Side-chain changes in a minibinder against an Actinomycetes UPF0225 protein

The starting design is a helical minibinder of 73 residues that rests its second and third helices, and the loop before helix 2, against the UPF0225 protein SAMN05421806_103366 from Actinomycetes. All structures and binding effects described here come from computation, not experiment.

Target sequence: MSRRPKRRAQQPAAQRTPAPPVTAASPCPCGRGNPYGECCGRLHSGAEKAAAPEELMRSRYAAFVVRDEPYLLRTWHPDTRPPGVDFSPGLRWTGLEIEATSEGTAFHGTGTVTFRARYIDAGVLGELHERSRFERVDGAWVYVDGDFLD

Starting design: QLGEELIKEFKDYLEELAEAGLFYNPQLIAAKAYMLVKELLSKIKDEKEKEKVKKEFEKEFKKKRKEVNKAKQ

Modelled complex:
Amino acid sequence: MSRRPKRRAQQPAAQRTPAPPVTAASPCPCGRGNPYGECCGRLHSGAEKAAAPEELMRSRYAAFVVRDEPYLLRTWHPDTRPPGVDFSPGLRWTGLEIEATSEGTAFHGTGTVTFRARYIDAGVLGELHERSRFERVDGAWVYVDGDFLD
Amino acid sequence: QLGEELIKEFKDYLEELAEAGLFYNPQLIAAKAYMLVKELLSKIKDEKEKEKVKKEFEKEFKKKRKEVNKAKQ
């Protein structure tokens, strides 16, 4: 039994969705200016792993933008990992600025990234300023938690 | 004193957020917690006390996140 519907009705769902999704050719949400598919998309697909905490941080920011729950969960430290990730339709991330990193080299098992992430939540502008902690687990960098900054 | 009162206010807020199910949206929760921390810390003038209270806010946030994660497994 293989029958296509009579006529494809495309309109209502598209008209009620937000801005078009990020594609491989789109500028990567992480802000480096490269196309997504050549930037964080390679990490999201599983083709590569982040080489350092900064790259992981950028890729996780991008994953929140593209709503990639599996990537977020698998790059979360098991001890701090939530049981799932919901995405608020009223919250949109509008920019990422990496301010500093510490440790996180090939010789380290830990590292930090300090950043500002700007957002709009229900029409109100806001900012998260955090120093995020990262650890290696089974050879891969994962997010642990962070400290709030002024 | 003031710091202890502000820590209690923050803890009550975290409980409210947890009861509303918002800890399943970790990016939103971090943003909401951060905004309240900024507001509450602005009430403290002494920089050493501000840093001490900030560390208590962070401790309580991490504690609450762990509690919620454990309760939902």

In the binder's loop, Tyr24 pairs backbone to backbone with target Asp86. Along helix 2, Pro26 meets target Phe64, Trp76 and Val85, while Tyr34 lies across the target's strands. Binder Ala33, Tyr34, Val37 and Phe61 gather around target Phe148, and the end of helix 3 reaches target Pro83. Each variant is built on and compared with the best design so far, called the template.

What does K62H do in the binder's helix 3?

Result: It scores about level with the template, which stays as it is. Lys62 touches target Asp145 and forms a salt bridge with Asp147. Histidine keeps the first contact and trades the bridge for a hydrogen bond to the backbone of target Gly146, apparently an even exchange.

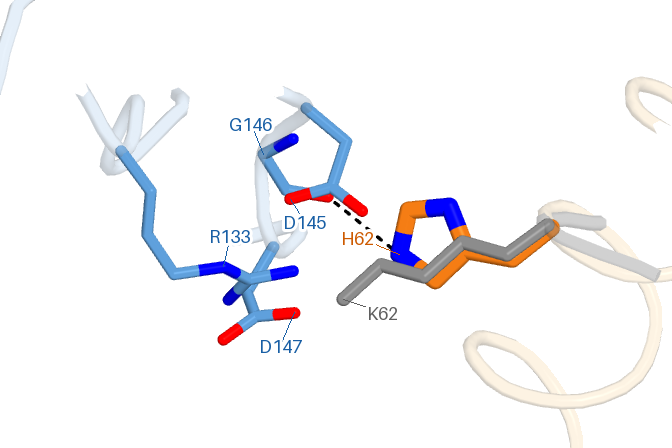
K62H beside target Asp145, Gly146 and Asp147, with the old side chain gray, the new one orange and the target's residues blue. These views use one predicted model apiece and draw its polar contacts as dashes; the text follows the consensus of the predictions, so the two can differ.

How does N25L fare in the binder's loop?

Result: It is predicted to diminish binding. Asn25 lies against target Asp86 and Phe87, whereas the leucine variant cannot be placed reliably. A hydrocarbon side chain may be a poor partner for the polar groups of this target loop.

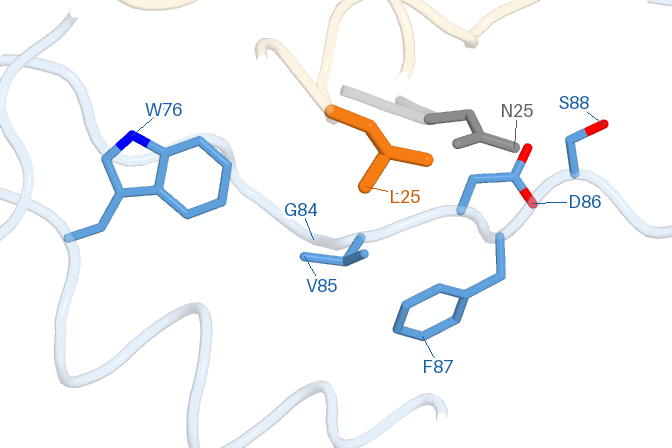
N25L near target Asp86, Phe87 and Ser88.

What happens with Q27P, near the start of the binder's helix 2?

Result: Predicted binding hardly moves, and the change is not kept. Proline rests on target Phe64 and Trp93 as glutamine does, though binder Pro26 loses touch with target Val85. A helix's first turn often accepts proline, which may explain the tolerance.

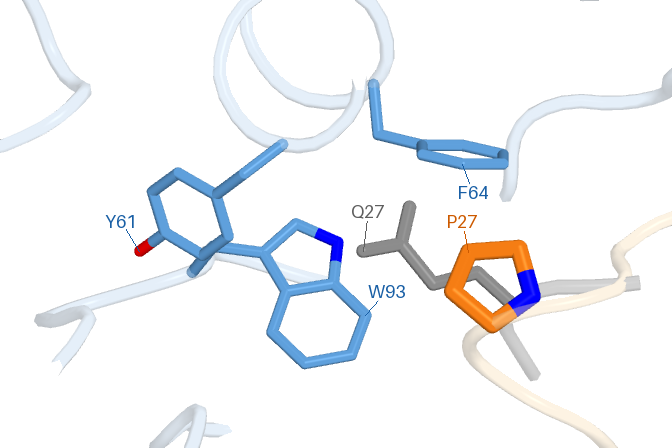
Q27P with target Tyr61, Phe64 and Trp93.

What if binder position 62 takes asparagine, K62N?

Result: The variant scores below the template. Its binding position is uncertain, so the fate of lysine's contacts with target Asp145 and Asp147 is unknown. Histidine manages without the salt bridge, so lost charge alone is an unlikely cause; asparagine may be too short to make a substitute contact.

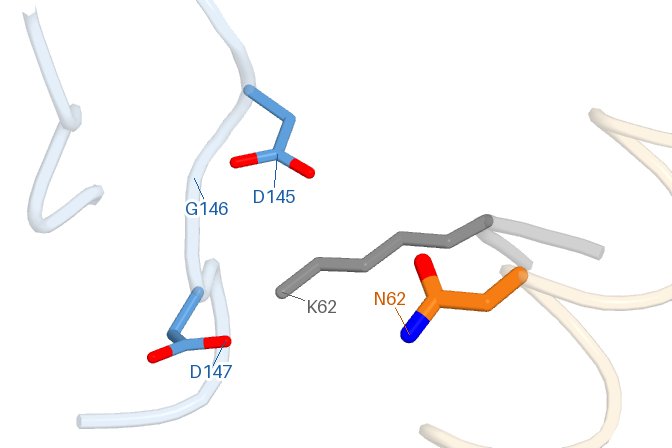
K62N with target Asp145, Gly146 and Asp147.

What comes of R65S, one turn further along helix 3?

Result: This is a predicted loss. Binder Arg65 only grazes target Tyr143 and Asp145, and the serine variant has no dependable placement. Such light contacts do not explain the outcome.

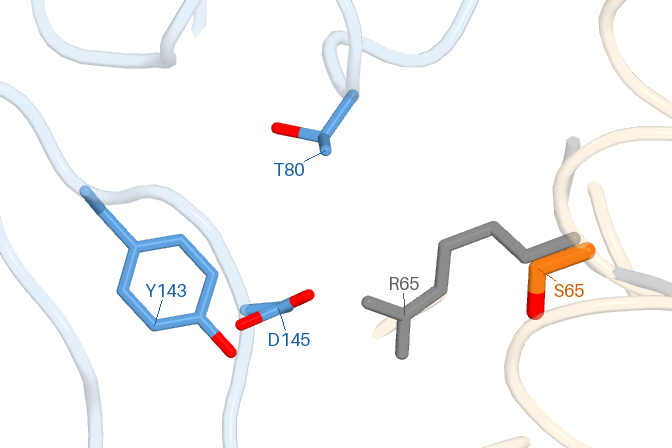
R65S near target Thr80, Tyr143 and Asp145.

What is the effect of D12E in the binder's helix 1?

Result: The variant roughly ties with the template and is set aside. Neither aspartate nor glutamate makes a lasting contact with the target, so a slightly longer side chain of the same charge probably has little to alter.

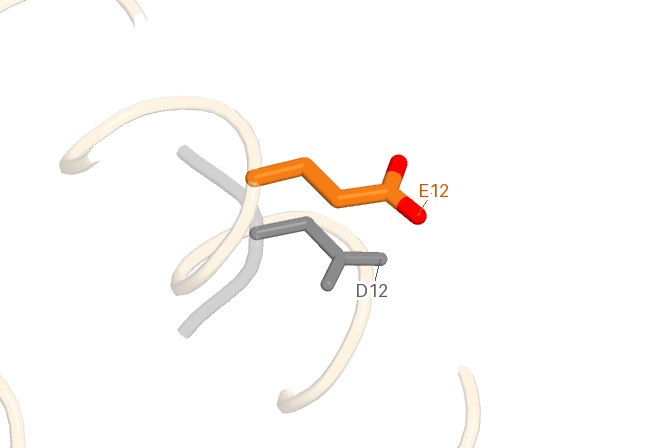
D12E, with no target residue close enough to be drawn.

How does N25D compare, back in the binder's loop?

Result: It is predicted to boost binding and becomes the template. Aspartate keeps asparagine's contacts with target Asp86 and Phe87 and adds a hydrogen bond to the backbone of Ser88. The two side chains are nearly the same shape, but a carboxylate is a stronger acceptor for a backbone NH. That advantage seems to outweigh any repulsion from target Asp86.

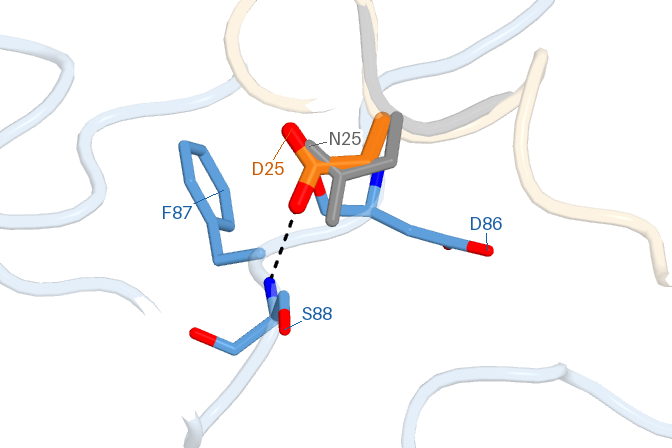
N25D beside target Asp86, Phe87 and Ser88.

What does N69V do toward the end of the binder's helix 3?

Result: It scores below the new template. Here Asn69 hydrogen-bonds to the backbone of target Thr80 and leans on Pro82 and Pro83. Valine's side chain cannot make that bond and merely brushes target Arg81 and Pro82. A salt bridge appears between binder Lys38 and target Glu127, apparently too little to compensate.

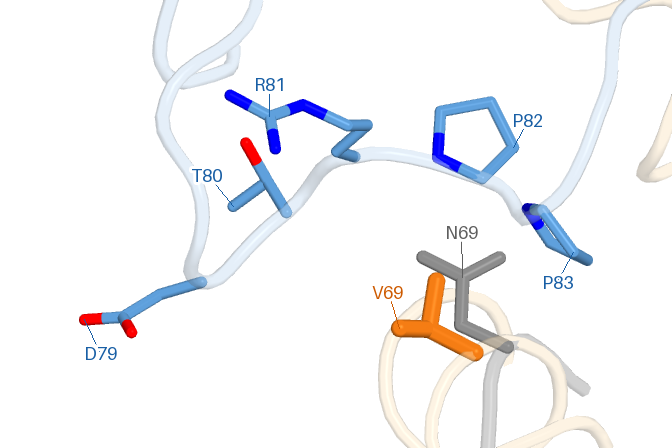
N69V along target Thr80, Arg81, Pro82 and Pro83.

What follows from A31L in the binder's helix 2?

Result: The change brings a predicted loss. Ala31 sits against target Tyr119, and leucine also reaches Leu91, Trp93 and Leu128, but the binder shifts. Its Tyr24 picks up target Gly84, while its Leu28 leaves target Leu91, its Tyr34 comes off target Glu127, and its Lys32 loses a salt bridge to target Asp121. The larger side chain probably makes room for itself at its neighbors' expense.

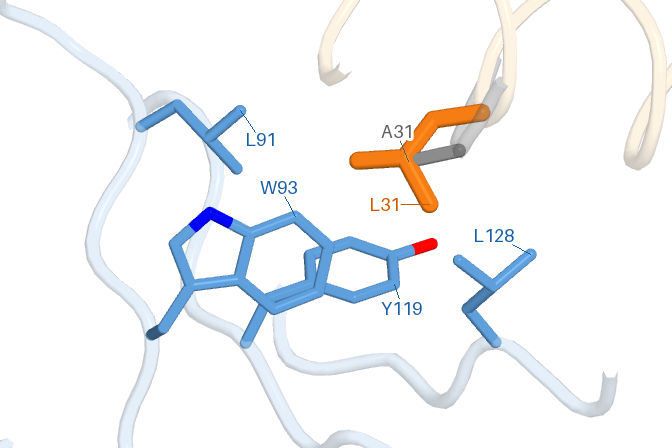
A31L among target Leu91, Trp93, Tyr119 and Leu128.

How does the binder respond to R65E?

Result: It scores far below the template. Arg65 makes only glancing contact with target Tyr143, and where the glutamate variant would sit is unclear. A negative charge near target Asp145 could be unfavorable, although the loss with neutral serine suggests that repulsion is not the whole story.

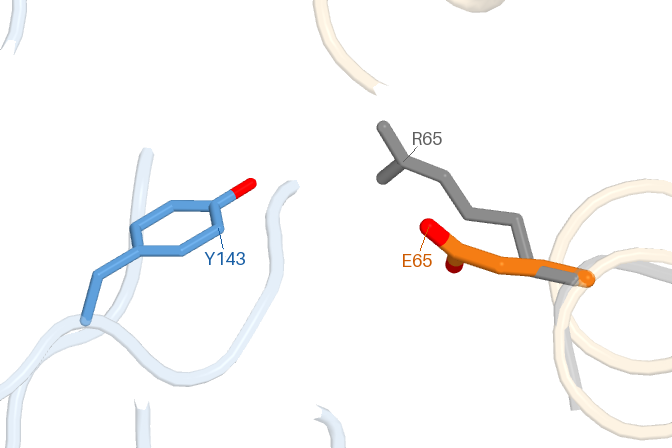
R65E near target Tyr143, with the variant laid onto the template's pose.

What about isoleucine at binder position 27, Q27I?

Result: Predicted binding is essentially unchanged, so glutamine stays. Isoleucine meets the same target rings, Phe64 and Trp93. Elsewhere, binder Tyr34 gains a hydrogen bond to target Glu127 and binder Met35 settles against target Gly126 and Glu127, showing that added contacts need not bring a predicted gain.

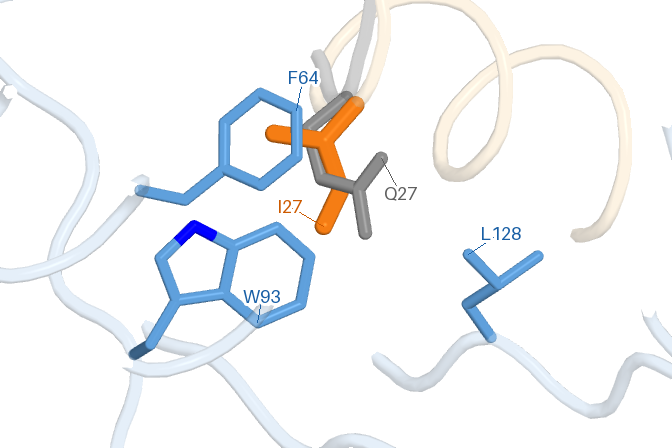
Q27I with target Phe64, Trp93 and Leu128.

What does K72R do near the binder's C-terminus?

Result: It gives a predicted gain and joins N25D in the template. Lys72 only skims target Pro83, whereas arginine lies against Pro83 and Gly84 and hydrogen-bonds to the Gly84 backbone. Its flat guanidinium group offers more surface and more directions for hydrogen bonding, which plausibly suits an exposed stretch of loop backbone.

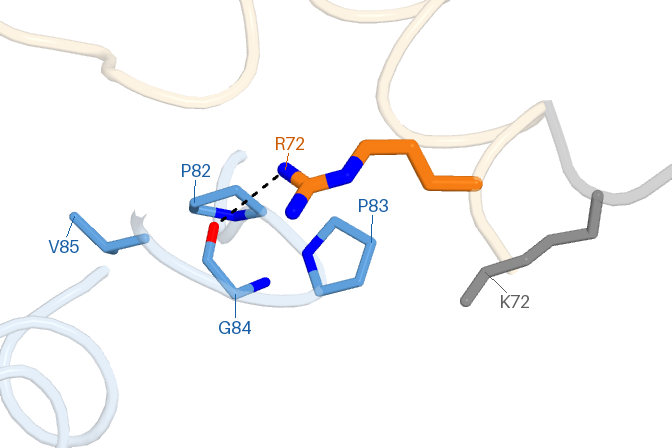
K72R beside target Pro83 and Gly84, with the old binder laid onto the new pose.

How does R65P fare in the binder's helix 3?

Result: The predicted loss is large. Arg65 is just within reach of target Asp145, and the proline variant yields no trustworthy arrangement. Proline inside a helix removes a backbone hydrogen bond, so it may distort helix 3 on top of whatever losing arginine costs.

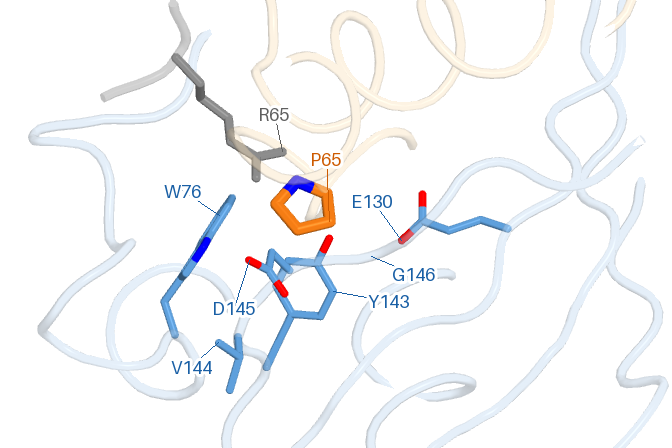
R65P near target Tyr143, Val144 and Asp145, with the variant laid onto the template's pose.

What happens when binder position 27 takes lysine, Q27K?

Result: The change is predicted to diminish binding. Lysine still touches target Phe64 and Trp93. Binder Tyr13 and Leu22 gain contacts with target Arg7 and Ala9 respectively, and binder Tyr34 hydrogen-bonds to target Glu127, while binder Lys62 loses a bond to the backbone of target Gly146. Since glutamine, proline and isoleucine are all tolerated, the likely difficulty is burying a charge on this hydrophobic patch.

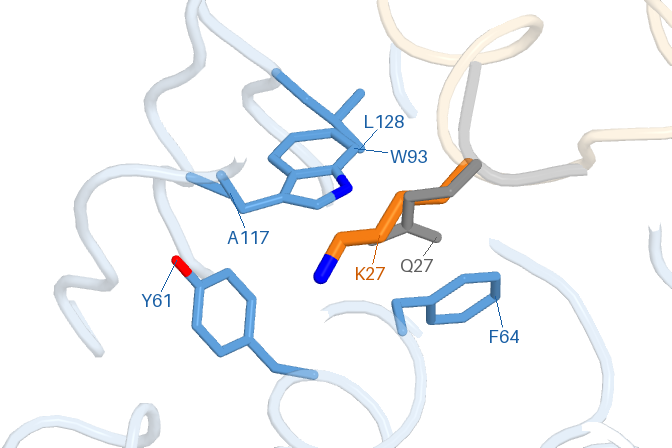
Q27K with target Tyr61, Phe64 and Trp93.

What comes of L17A in the binder's helix 1?

Result: The variant scores above the template and replaces it, carrying N25D and K72R along. Neither leucine nor alanine consistently touches the target. However, binder Tyr34 gains a hydrogen bond to target Glu127, and binder Met35 meets target Gly126 and Glu127. A smaller side chain might let the helices settle differently, but the same contacts appear with Q27I to no benefit, so they do not fully explain the outcome.

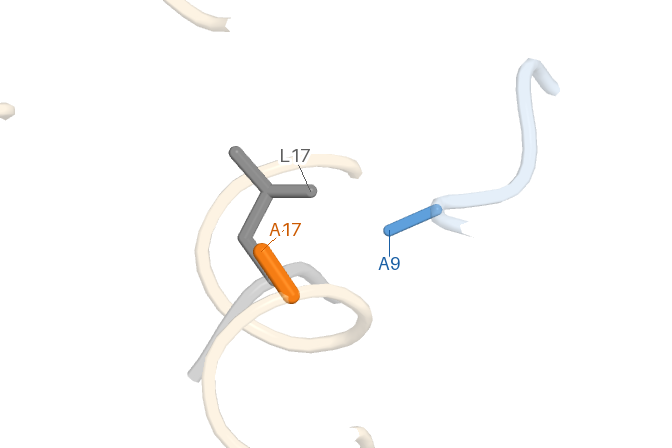
L17A with target Ala9.

What is the effect of L36F in the binder's helix 2?

Result: There is no clear predicted gain or loss, and the template keeps leucine. Neither side chain holds a contact with the target, and one large hydrophobic residue seems to serve about as well as the other.

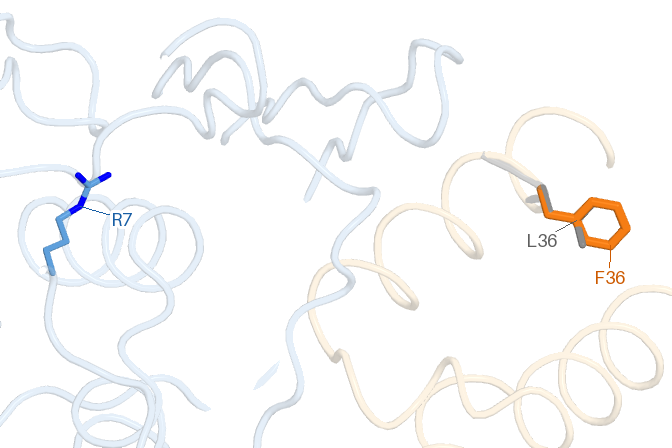
L36F with target Arg7.

How does D25Y compare in the binder's loop?

Result: It is predicted to diminish binding sharply. Asp25 touches target Asp86 and hydrogen-bonds to the Ser88 backbone, while the tyrosine variant cannot be positioned with confidence. As with leucine earlier, a bulkier and less polar side chain seems a poor match for this loop.

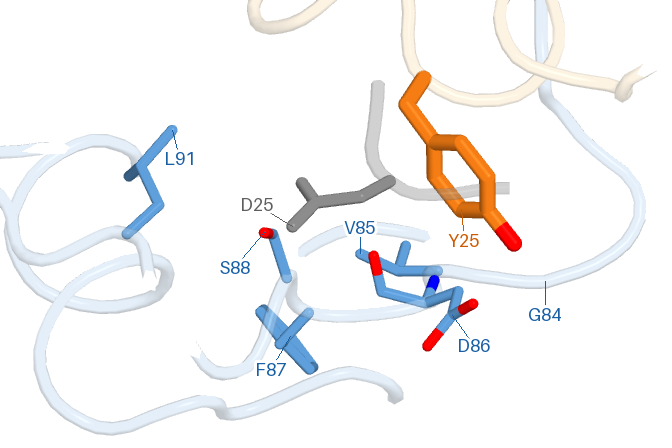
D25Y near target Asp86, Phe87, Ser88 and Leu91.

What does histidine do at binder position 31, A31H?

Result: This variant scores far below the template. Alanine fits against target Tyr119, but no reliable complex emerges with histidine. Taken with the leucine result, this suggests that space is tight, and a rigid, polar ring may be harder still to accommodate.

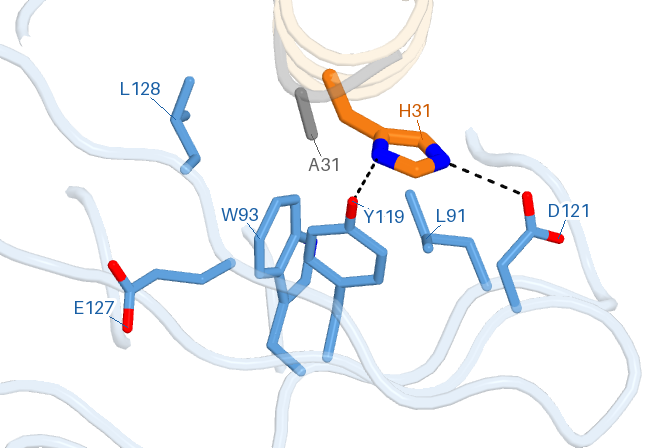
A31H among target Leu91, Trp93, Tyr119 and Leu128.

The best design overall combines L17A, N25D and K72R. It scores far above the starting design, and its interface is predicted with confidence.

Final design: QLGEELIKEFKDYLEEAAEAGLFYDPQLIAAKAYMLVKELLSKIKDEKEKEKVKKEFEKEFKKKRKEVNKARQ

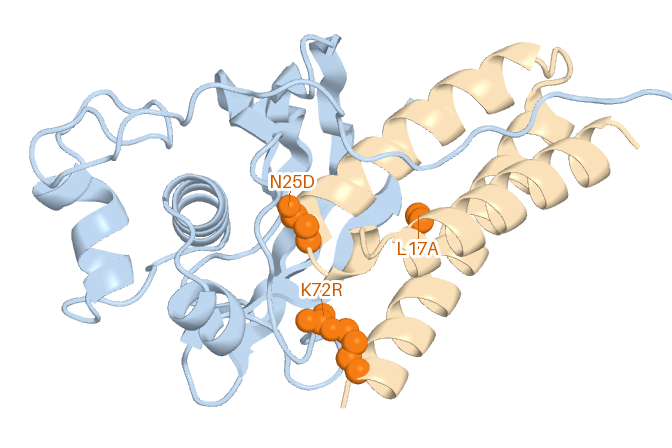
The whole final complex, with the target pale blue, the binder pale orange and the side chains changed by L17A, N25D and K72R as orange spheres.

What does this target want from a binder?

In the modelled interface, hydrophobic binder residues Ala33, Tyr34, Val37 and Phe61 surround target Phe148, with binder Pro26 on target Trp76 and Val85, and binder Leu28 on target Leu91. Binder Tyr24 pairs with the backbone of target Asp86, and binder Lys32, Lys38 and Lys62 form salt bridges with target Asp121, Glu127 and Asp147 respectively. Of these positions only 62 is varied, and it accepts histidine as well as lysine.

The predictions favor side chains that can hydrogen-bond to the backbone of the target's loop: aspartate at binder position 25, arginine at 72 and asparagine at 69, although Asn69 makes only packing contacts in the final design. They also favor a small alanine at 31 and an uncharged residue at 27. Arginine at 65 and alanine at 17 are preferred for reasons the contacts leave open. The predictions argue against leucine or tyrosine at 25, lysine at 27, bulk at 31, asparagine at 62, valine at 69, and serine or especially glutamate or proline at 65.